The target is an LLM class flavin-dependent oxidoreductase from Corynebacterium, possibly just one domain of it.

Target sequence: MHTPLSLIDFCTRYPGESVGKAIERSVTFAQEAEALGFSRIWYSEHHNMTRIISSAPAVLIAHVGAKTEKIRLGAGGVMLPNHAPYVIAEQFGMLAEMYPDRIDLGAVS

Starting nanobody, numbered sequentially along the chain: QVQLQESGGGLVQPGGSLRLSCAASGSTSSILLTGWYRQPPGKQREWVATILLLGSTFYADSVKGRFAISRDNAKNTVYLQMNDLKPEDTAVYYCNAQGMRGESWGQGTQVTVSS

Co-folded model of the target and the binder:
């Protein structure tokens, strides 16, 4: 048994980059992480506050989930203070149905 | 920590080519992506190209089809091949690496495209 390896994707939109291109890059990053054997990606806005992707974590995770097979996808706790708890519970409940055993929701300690 | 050193800049005529190099040293195994950025005179720094750890590449629309990013893992070096250069490509070009231990920038190399 090996310790699972986790990565953080800050979902940074580069200067002059379209939102769509940034999302495409996050999908490719997750696919490469999966191919390299990483077990999980955490999506966080804690540093380098490029807000477009971090303002809709469930949408990003839904899209990345559809383009990956096994890697776990999660939202960090810092992102949660910016959202109504009821909305987050519904969105991640839907994600867990779409991607059984692949969705994480937690706090970054 | 990762240290980056760019080289290969210079003066070139329109339509010409240059190849920039970004040599990485230090904790290079922690690098997950490397990119090229540029700062034209009097303008903000803008993204040019990115290469991911397994070699997937991404380009800004303004350089797509003319520039190619590549990597030589044996030398810990990322390249930017710039073809069909135009005066608007004139800028200081910077290398950037992002990874498990944060972000690093190089010092920059000047590219000037002028007749």
């Amino acid at each position: 048994m090996h310790t699972p390896l986790s990565l953080i994707d800050f979902c940074t939109r580069y200067p002059g980059e379209s939102v769509g291109k940034a999302i495409e890059r996050s999908v490719t990053f997750a696919q490469e992480a999966e191919a390299l054997g990483f077990s999980r990606i955490w999506y966080s806005e804690h540093h380098n506050m490029t807000r477009i992707i971090s303002s809709a974590p469930a949408v990003l995770i839904a899209h990345v989930g559809a383009k990956t097979e096994k890697i776990r996808l999660g939202a960090g706790g810092v992102m949660l203070p910016n959202h109504a708890p009821y909305v987050i519970a519904e969105q991640f409940g839907m994600l867990a149905e779409m991607y059984p055993d692949r969705i994480d929701l937690g706090a970054v300690s | 920590q990762v240290q980056l050193q760019e080289s290969g800049g210079g003066l070139v005529q329109p339509g010409g080519s240059l190849r920039l190099s970004c040599a990485a040293s230090g904790s290079t195994s922690s690098i997950l992506l490397t990119g090229w950025y540029r700062q034209p005179p009097g303008k903000q720094r803008e993204w040019v190209a990115t290469i991911l750890l397994l070699g997937s590449t991404f380009y800004a629309d303004s350089v797509k089809g003319r520039f190619a990013i590549s990597r030589d893992n044996a030398k810990n070096t990322v390249y930017l091949q710039m073809n069909d250069l135009k005066p608007e490509d004139t800028a200081v070009y910077y290398c950037n690496a992002q990874g498990m231990r944060g972000e690093s920038w190089g010092q920059g190399t000047q590219v000037t495209v002028s007749s």

All structures and binding outcomes here are computed predictions, not assay measurements.

## Variant 1: M100L

Problem: Does M100L tend to improve or spoil predicted binding?

Solution: It seems to do neither. In the binder's CDR3, Met100 rests against target Leu7, while leucine meets target Pro4 instead, apparently an even trade of hydrophobic contacts. The starting sequence remains the working design.

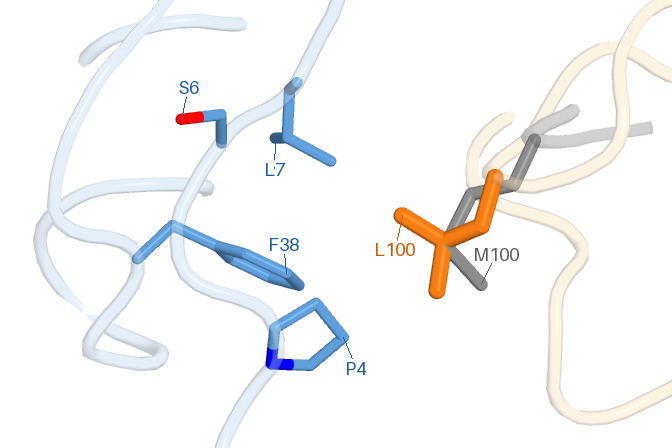
M100L near target Pro4, Leu7 and Phe38, with the old side chain gray, the new one orange and target residues blue. Throughout, dashed lines are the polar contacts of just the one model drawn; some don't hold up in repeat predictions, and the text doesn't count them.

## Variant 2: Q98E+R101F

Problem: Does Q98E+R101F reduce predicted affinity?

Solution: No, predicted affinity increases, and this becomes the working design. The binder's Gln98 only grazes target Tyr14, and Arg101 has no lasting partner. Neither new CDR3 residue makes a steady contact, so the contacts leave the gain unexplained.

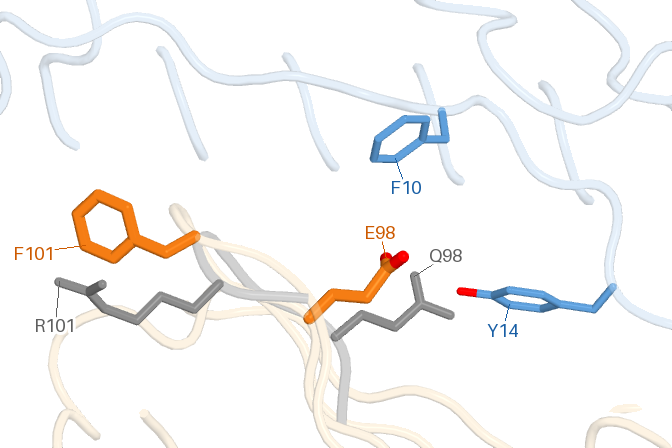
Q98E+R101F with target Phe10 and Tyr14.

## Variant 3: L33F+F58W

Problem: Should I prioritize L33F+F58W when choosing binders to make?

Solution: No, predicted binding falls. The binder's Leu33, in CDR1, brushes target Tyr14, and its Phe58, in CDR2, lies against helical target residues Glu24, Arg25 and Thr28. With both enlarged, no reliable complex emerges. Crowding is plausible at either position.

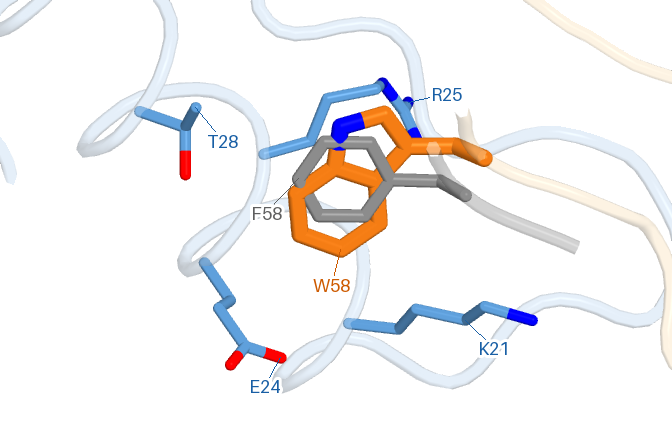
F58W beside target Glu24, Arg25 and Thr28.

## Variant 4: S29E+F58Y+Y59Q

Problem: How does S29E+F58Y+Y59Q affect the bound state?

Solution: It is predicted to be destabilised, and the binder's placement becomes uncertain. Binder Ser29 has no steady partner and Tyr59 only skims target Lys21. Adding a hydroxyl to Phe58 might disturb its fit on the helix, but the three substitutions cannot be separated.

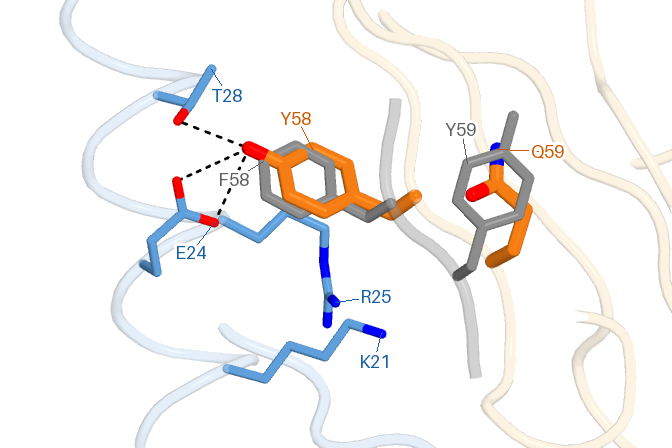
F58Y+Y59Q near target Lys21, Glu24, Arg25 and Thr28.

## Variant 5: L53Y

Problem: Could you tell me whether L53Y tends to help or harm predicted binding?

Solution: It tends to harm it. The binder's Leu53, in CDR2, touches target Leu36 and hydrogen bonds through its backbone to target Glu32. Tyrosine yields no dependable pose, suggesting that a broad, rigid ring fits poorly here.

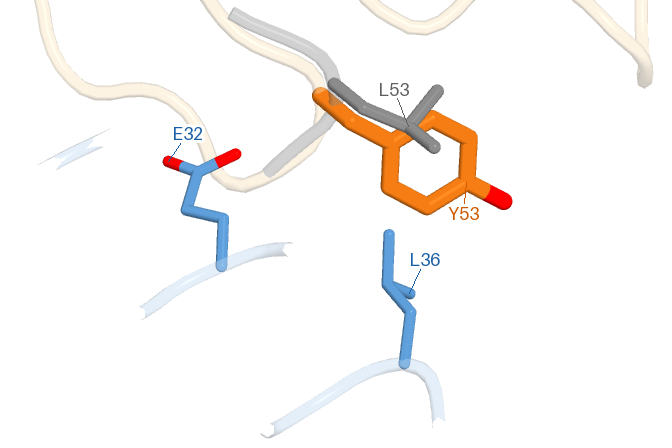
L53Y beside target Glu32 and Leu36.

## Variant 6: L33K

Problem: Does L33K lower predicted affinity?

Solution: Yes, predicted affinity decreases. Where the binder's Leu33 grazes target Tyr14, lysine leans on target Phe29. Elsewhere, binder Ser56 loses its backbone hydrogen bond to target Glu32, which may outweigh the new contact.

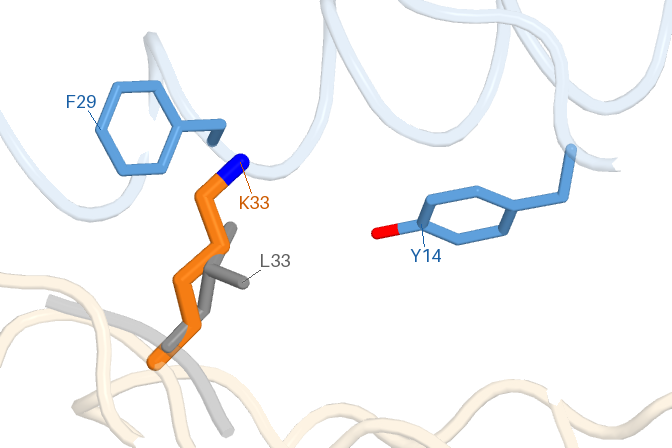
L33K with target Tyr14 and Phe29.

## Variant 7: S30G+L32F+F58L

Problem: Does S30G+L32F+F58L deserve priority?

Solution: No, predicted binding falls sharply, and no convincing pose remains. Binder Ser30 has no steady contact, but Leu32 sits against target Leu7 and Phe29, and Phe58 covers the helix. Enlarging one hydrophobic contact while shrinking another may spoil the fit, and glycine could loosen CDR1.

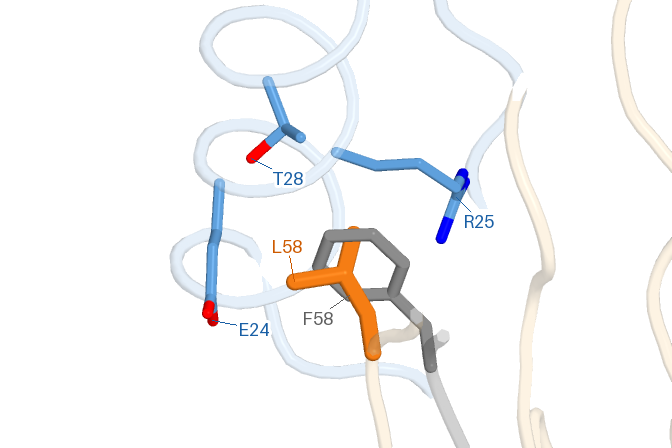
F58L beside target Glu24, Arg25 and Thr28.

## Variant 8: L32I+S56T

Problem: How would you characterise the impact of L32I+S56T on the bound state?

Solution: Its predicted stability is essentially unaltered. Binder Ile32 keeps leucine's contacts with target Leu7 and Phe29. Binder Thr56 retains serine's side-chain hydrogen bond to target Glu32, loses the backbone one and touches target Thr28. These conservative changes appear tolerated, but are not carried forward.

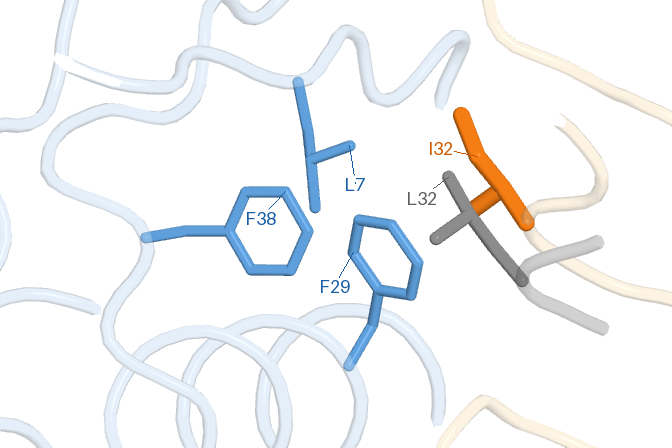
L32I near target Leu7, Phe29 and Phe38.

## Variant 9: L33K+L53M+M100Q

Problem: Does L33K+L53M+M100Q tend to improve or spoil predicted binding?

Solution: It tends to improve it, and this becomes the working design. Binder Met53 keeps the backbone bond to target Glu32 and spreads beyond Leu36 to target Phe29, Glu32 and Ala33, as a flexible hydrophobic chain can. Binder Gln100 rests on target Leu7, which methionine only brushes in the previous working design.

The binder's Lys33 meets target Phe29 but sits near the like charge of target Arg25, and binder Tyr37 loses target Tyr14. Since L33K alone is unfavorable, the gain probably comes from its companions or from the combination.

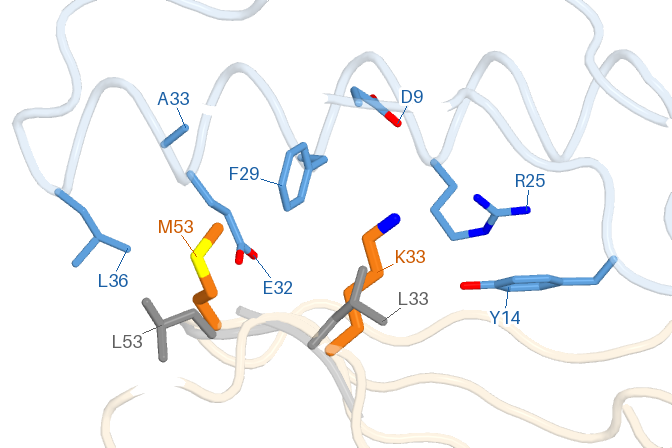
L33K+L53M with target Arg25, Phe29, Glu32, Ala33 and Leu36.

## Variant 10: K33L+L54H+Q100F

Problem: Does K33L+L54H+Q100F weaken predicted affinity?

Solution: Yes, it drops steeply, with no trustworthy pose. The binder's Leu54, in CDR2, lies against target Glu32 and Leu36 and bonds to Glu32 through its backbone. A polar ring may suit that spot badly, though binder Lys33 on target Phe29 and Gln100 on target Leu7 are replaced too.

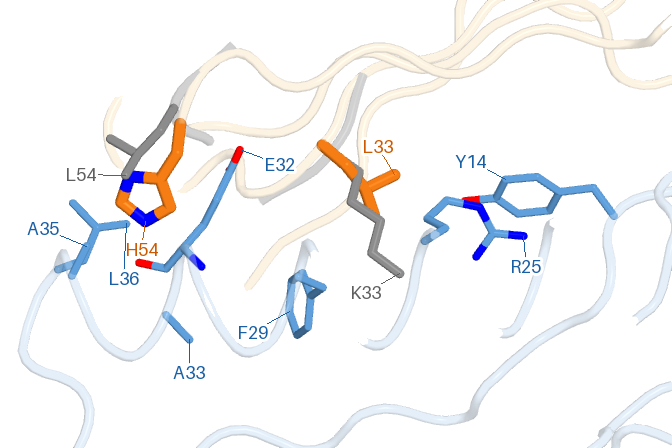
K33L+L54H laid onto the earlier design's pose, near target Arg25, Phe29, Glu32 and Leu36.

## Variant 11: L54W+F58H+Q100V

Problem: Should I put L54W+F58H+Q100V high on the list to make?

Solution: No, predicted binding falls a long way, and the pose is unresolved. Three binder contacts change together: a bulky ring replaces Leu54 at target Leu36, a more polar ring replaces Phe58 on the helix, and a short branched chain replaces Gln100 at target Leu7. Any could be responsible.

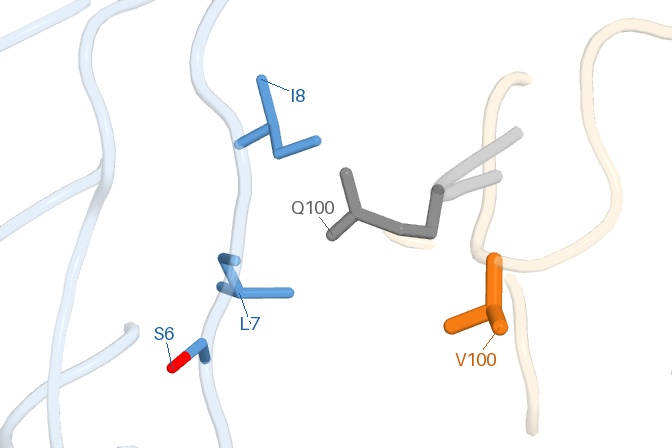
Q100V laid onto the earlier design's pose, beside target Ser6, Leu7 and Ile8.

## Variant 12: K33R+L52H+E98S

Problem: What does K33R+L52H+E98S do to the bound state?

Solution: It is predicted to be strongly destabilised, without a reliable pose. The binder's Leu52, in CDR2, nestles against target Thr28, Phe29 and Glu32, where histidine may fit poorly. Binder Glu98 by now hydrogen bonds to target Tyr14, which serine may not reach, and Arg33 keeps a positive charge that target Arg25 could repel.

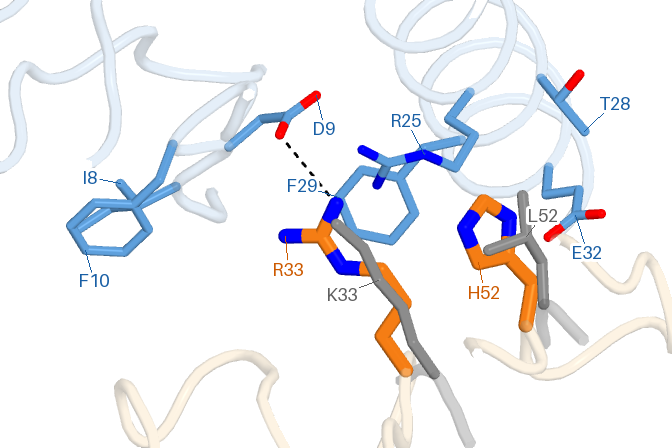
K33R+L52H near target Arg25, Thr28, Phe29 and Glu32.

## Variant 13: L54R+S56R+F58W

Problem: Does L54R+S56R+F58W tend to help or harm predicted binding?

Solution: It harms it greatly, leaving no credible complex. Arginines near target Glu32 might seem attractive, but binder Leu54 and Ser56 already hydrogen bond to it at close range. Longer chains could disrupt that arrangement, and tryptophan in place of Phe58 may add crowding.

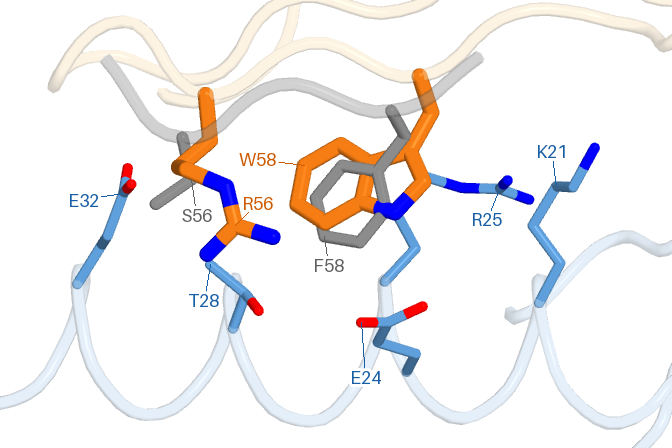
S56R+F58W with target Glu24, Arg25, Thr28 and Glu32.

## Variant 14: G99R

Problem: Does G99R reduce predicted affinity?

Solution: No, predicted affinity rises, and the substitution joins the working design. Neither glycine nor arginine at this CDR3 position steadily touches the target. However, binder Trp47 gains a backbone-to-backbone hydrogen bond with target Pro15, while binder Thr50 and Glu98 settle against target Tyr14. The effect looks indirect, perhaps because replacing glycine restrains the loop.

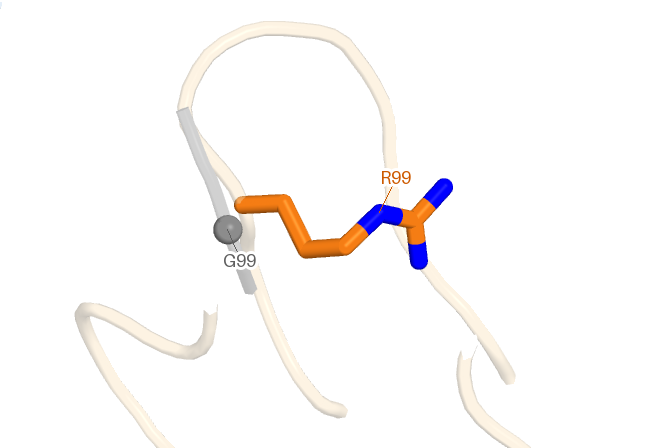
G99R, with no target residue close enough to be drawn.

## Variant 15: L52A

Problem: Is L52A one to prioritize?

Solution: No, predicted binding falls drastically, and the pose becomes uncertain. The binder's Leu52 now touches target Arg25 as well as Thr28, Phe29 and Glu32. Alanine's lone methyl group probably cannot fill that space, pointing to leucine as an anchor.

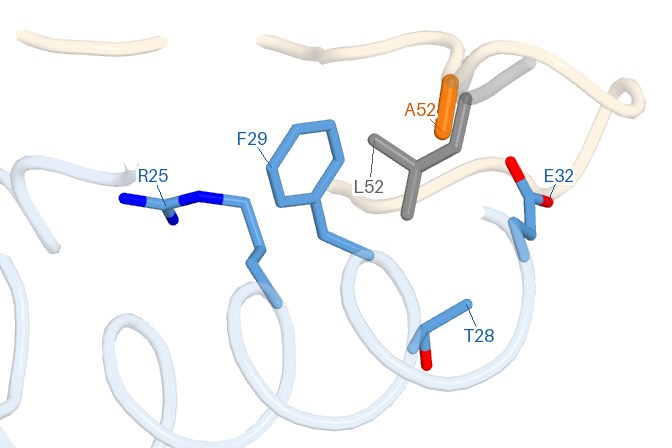
L52A among target Arg25, Thr28, Phe29 and Glu32.

## Variant 16: M53I+Q100R

Problem: How would you describe the effect of M53I+Q100R on the bound state?

Solution: It is predicted to be destabilised. Binder Ile53 keeps the bond to target Glu32 and the contact with Leu36, but gives up methionine's wider coverage, including target Phe29 and Ala33. Binder Gln100 by now hydrogen bonds to the backbone of target Ser6 and Ile8. Arginine still bonds to both and touches Leu7, but exchanges packing against Ile8 for target Phe38.

Elsewhere, contacts reshuffle: binder Tyr37 replaces Thr50 on target Tyr14, and Glu98 loses its hydrogen bond there. Reduced coverage at position 53 is a plausible cause, though it is not isolated.

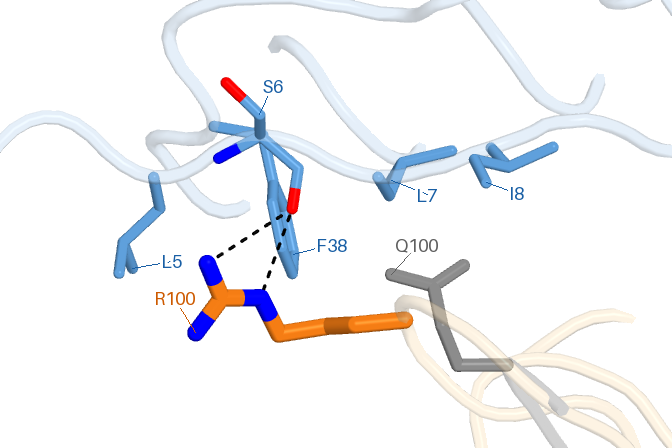
Q100R beside target Ser6, Leu7, Ile8 and Phe38.

## Variant 17: L52R

Problem: Does L52R tend to improve or spoil predicted binding?

Solution: It spoils it severely, and no dependable pose is found. Although target Glu32 is nearby, arginine brings a long, charged chain to the spot binder Leu52 fills beside target Phe29 and Arg25. Together with the alanine result, this suggests that both size and hydrophobicity matter.

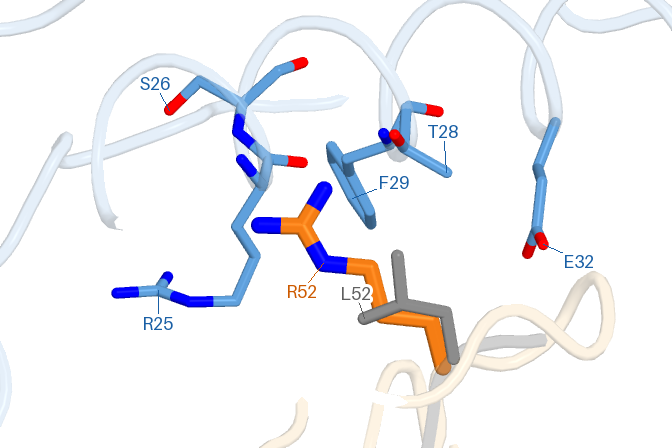
L52R laid onto the earlier design's pose, near target Arg25, Thr28, Phe29 and Glu32.

## Variant 18: L52N+L54Y

Problem: Does L52N+L54Y lower predicted affinity?

Solution: Yes, by a wide margin, with the binder's placement in doubt. Asparagine is near the size of binder Leu52 but polar, probably a poor partner for target Phe29. Tyrosine may also be too bulky for Leu54's place by target Glu32 and Leu36, so the loss cannot be assigned to either alone.

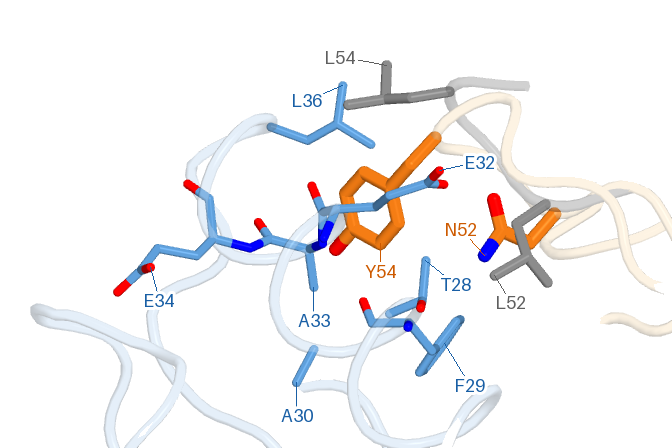
L52N+L54Y laid onto the earlier design's pose, near target Thr28, Phe29, Glu32 and Leu36.

## What this target wants

The best design is variant 14, carrying L33K+L53M+Q98E+G99R+M100Q+R101F. It is predicted to bind far better than the start, with a confidently modelled interface.

Final sequence: QVQLQESGGGLVQPGGSLRLSCAASGSTSSILKTGWYRQPPGKQREWVATILMLGSTFYADSVKGRFAISRDNAKNTVYLQMNDLKPEDTAVYYCNAERQFGESWGQGTQVTVSS

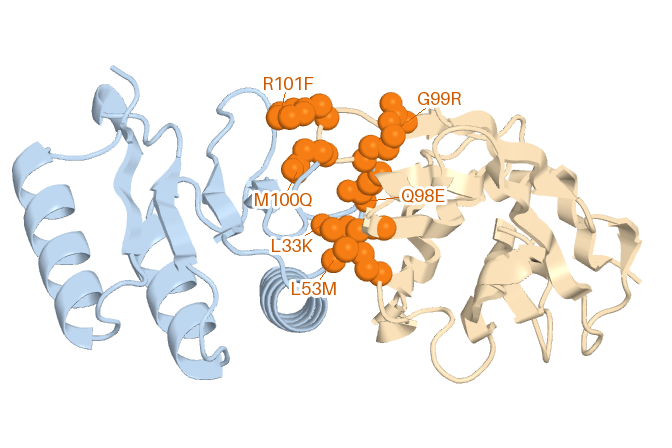
The whole final complex, with the target pale blue, the binder pale orange and side chains that differ from the start as orange spheres.

The predictions favor a closely fitted, largely hydrophobic CDR2 against the target helix from Glu24 to Leu36. Leucine at binder position 52 has the clearest support. Flexible methionine suits position 53, and a small hydroxyl side chain at 56 joins the backbone of 53 and 54 in bonding to target Glu32. Leu54 and Phe58 are best kept, though their replacements always come with other substitutions. In CDR1, leucine or isoleucine at 32 covers target Leu7 and Phe29, while Lys33 is supported only in combination.

In the final model's CDR3, Gln100 bonds to the target strand at Ser6 and Ile8, Phe101 rests on target Ile8 and Phe10, and Glu98 bonds to target Tyr14, with Arg99 apparently helping indirectly. Binder Trp47 and Thr50 also cover Tyr14, while target Lys21 forms a salt bridge with binder Asp61 and a hydrogen bond with the backbone of Tyr59.

The predictions argue against shrinking binder position 52 or making it polar or charged, against tyrosine at 53, and, less certainly, against rings at 54 or arginines crowded around target Glu32.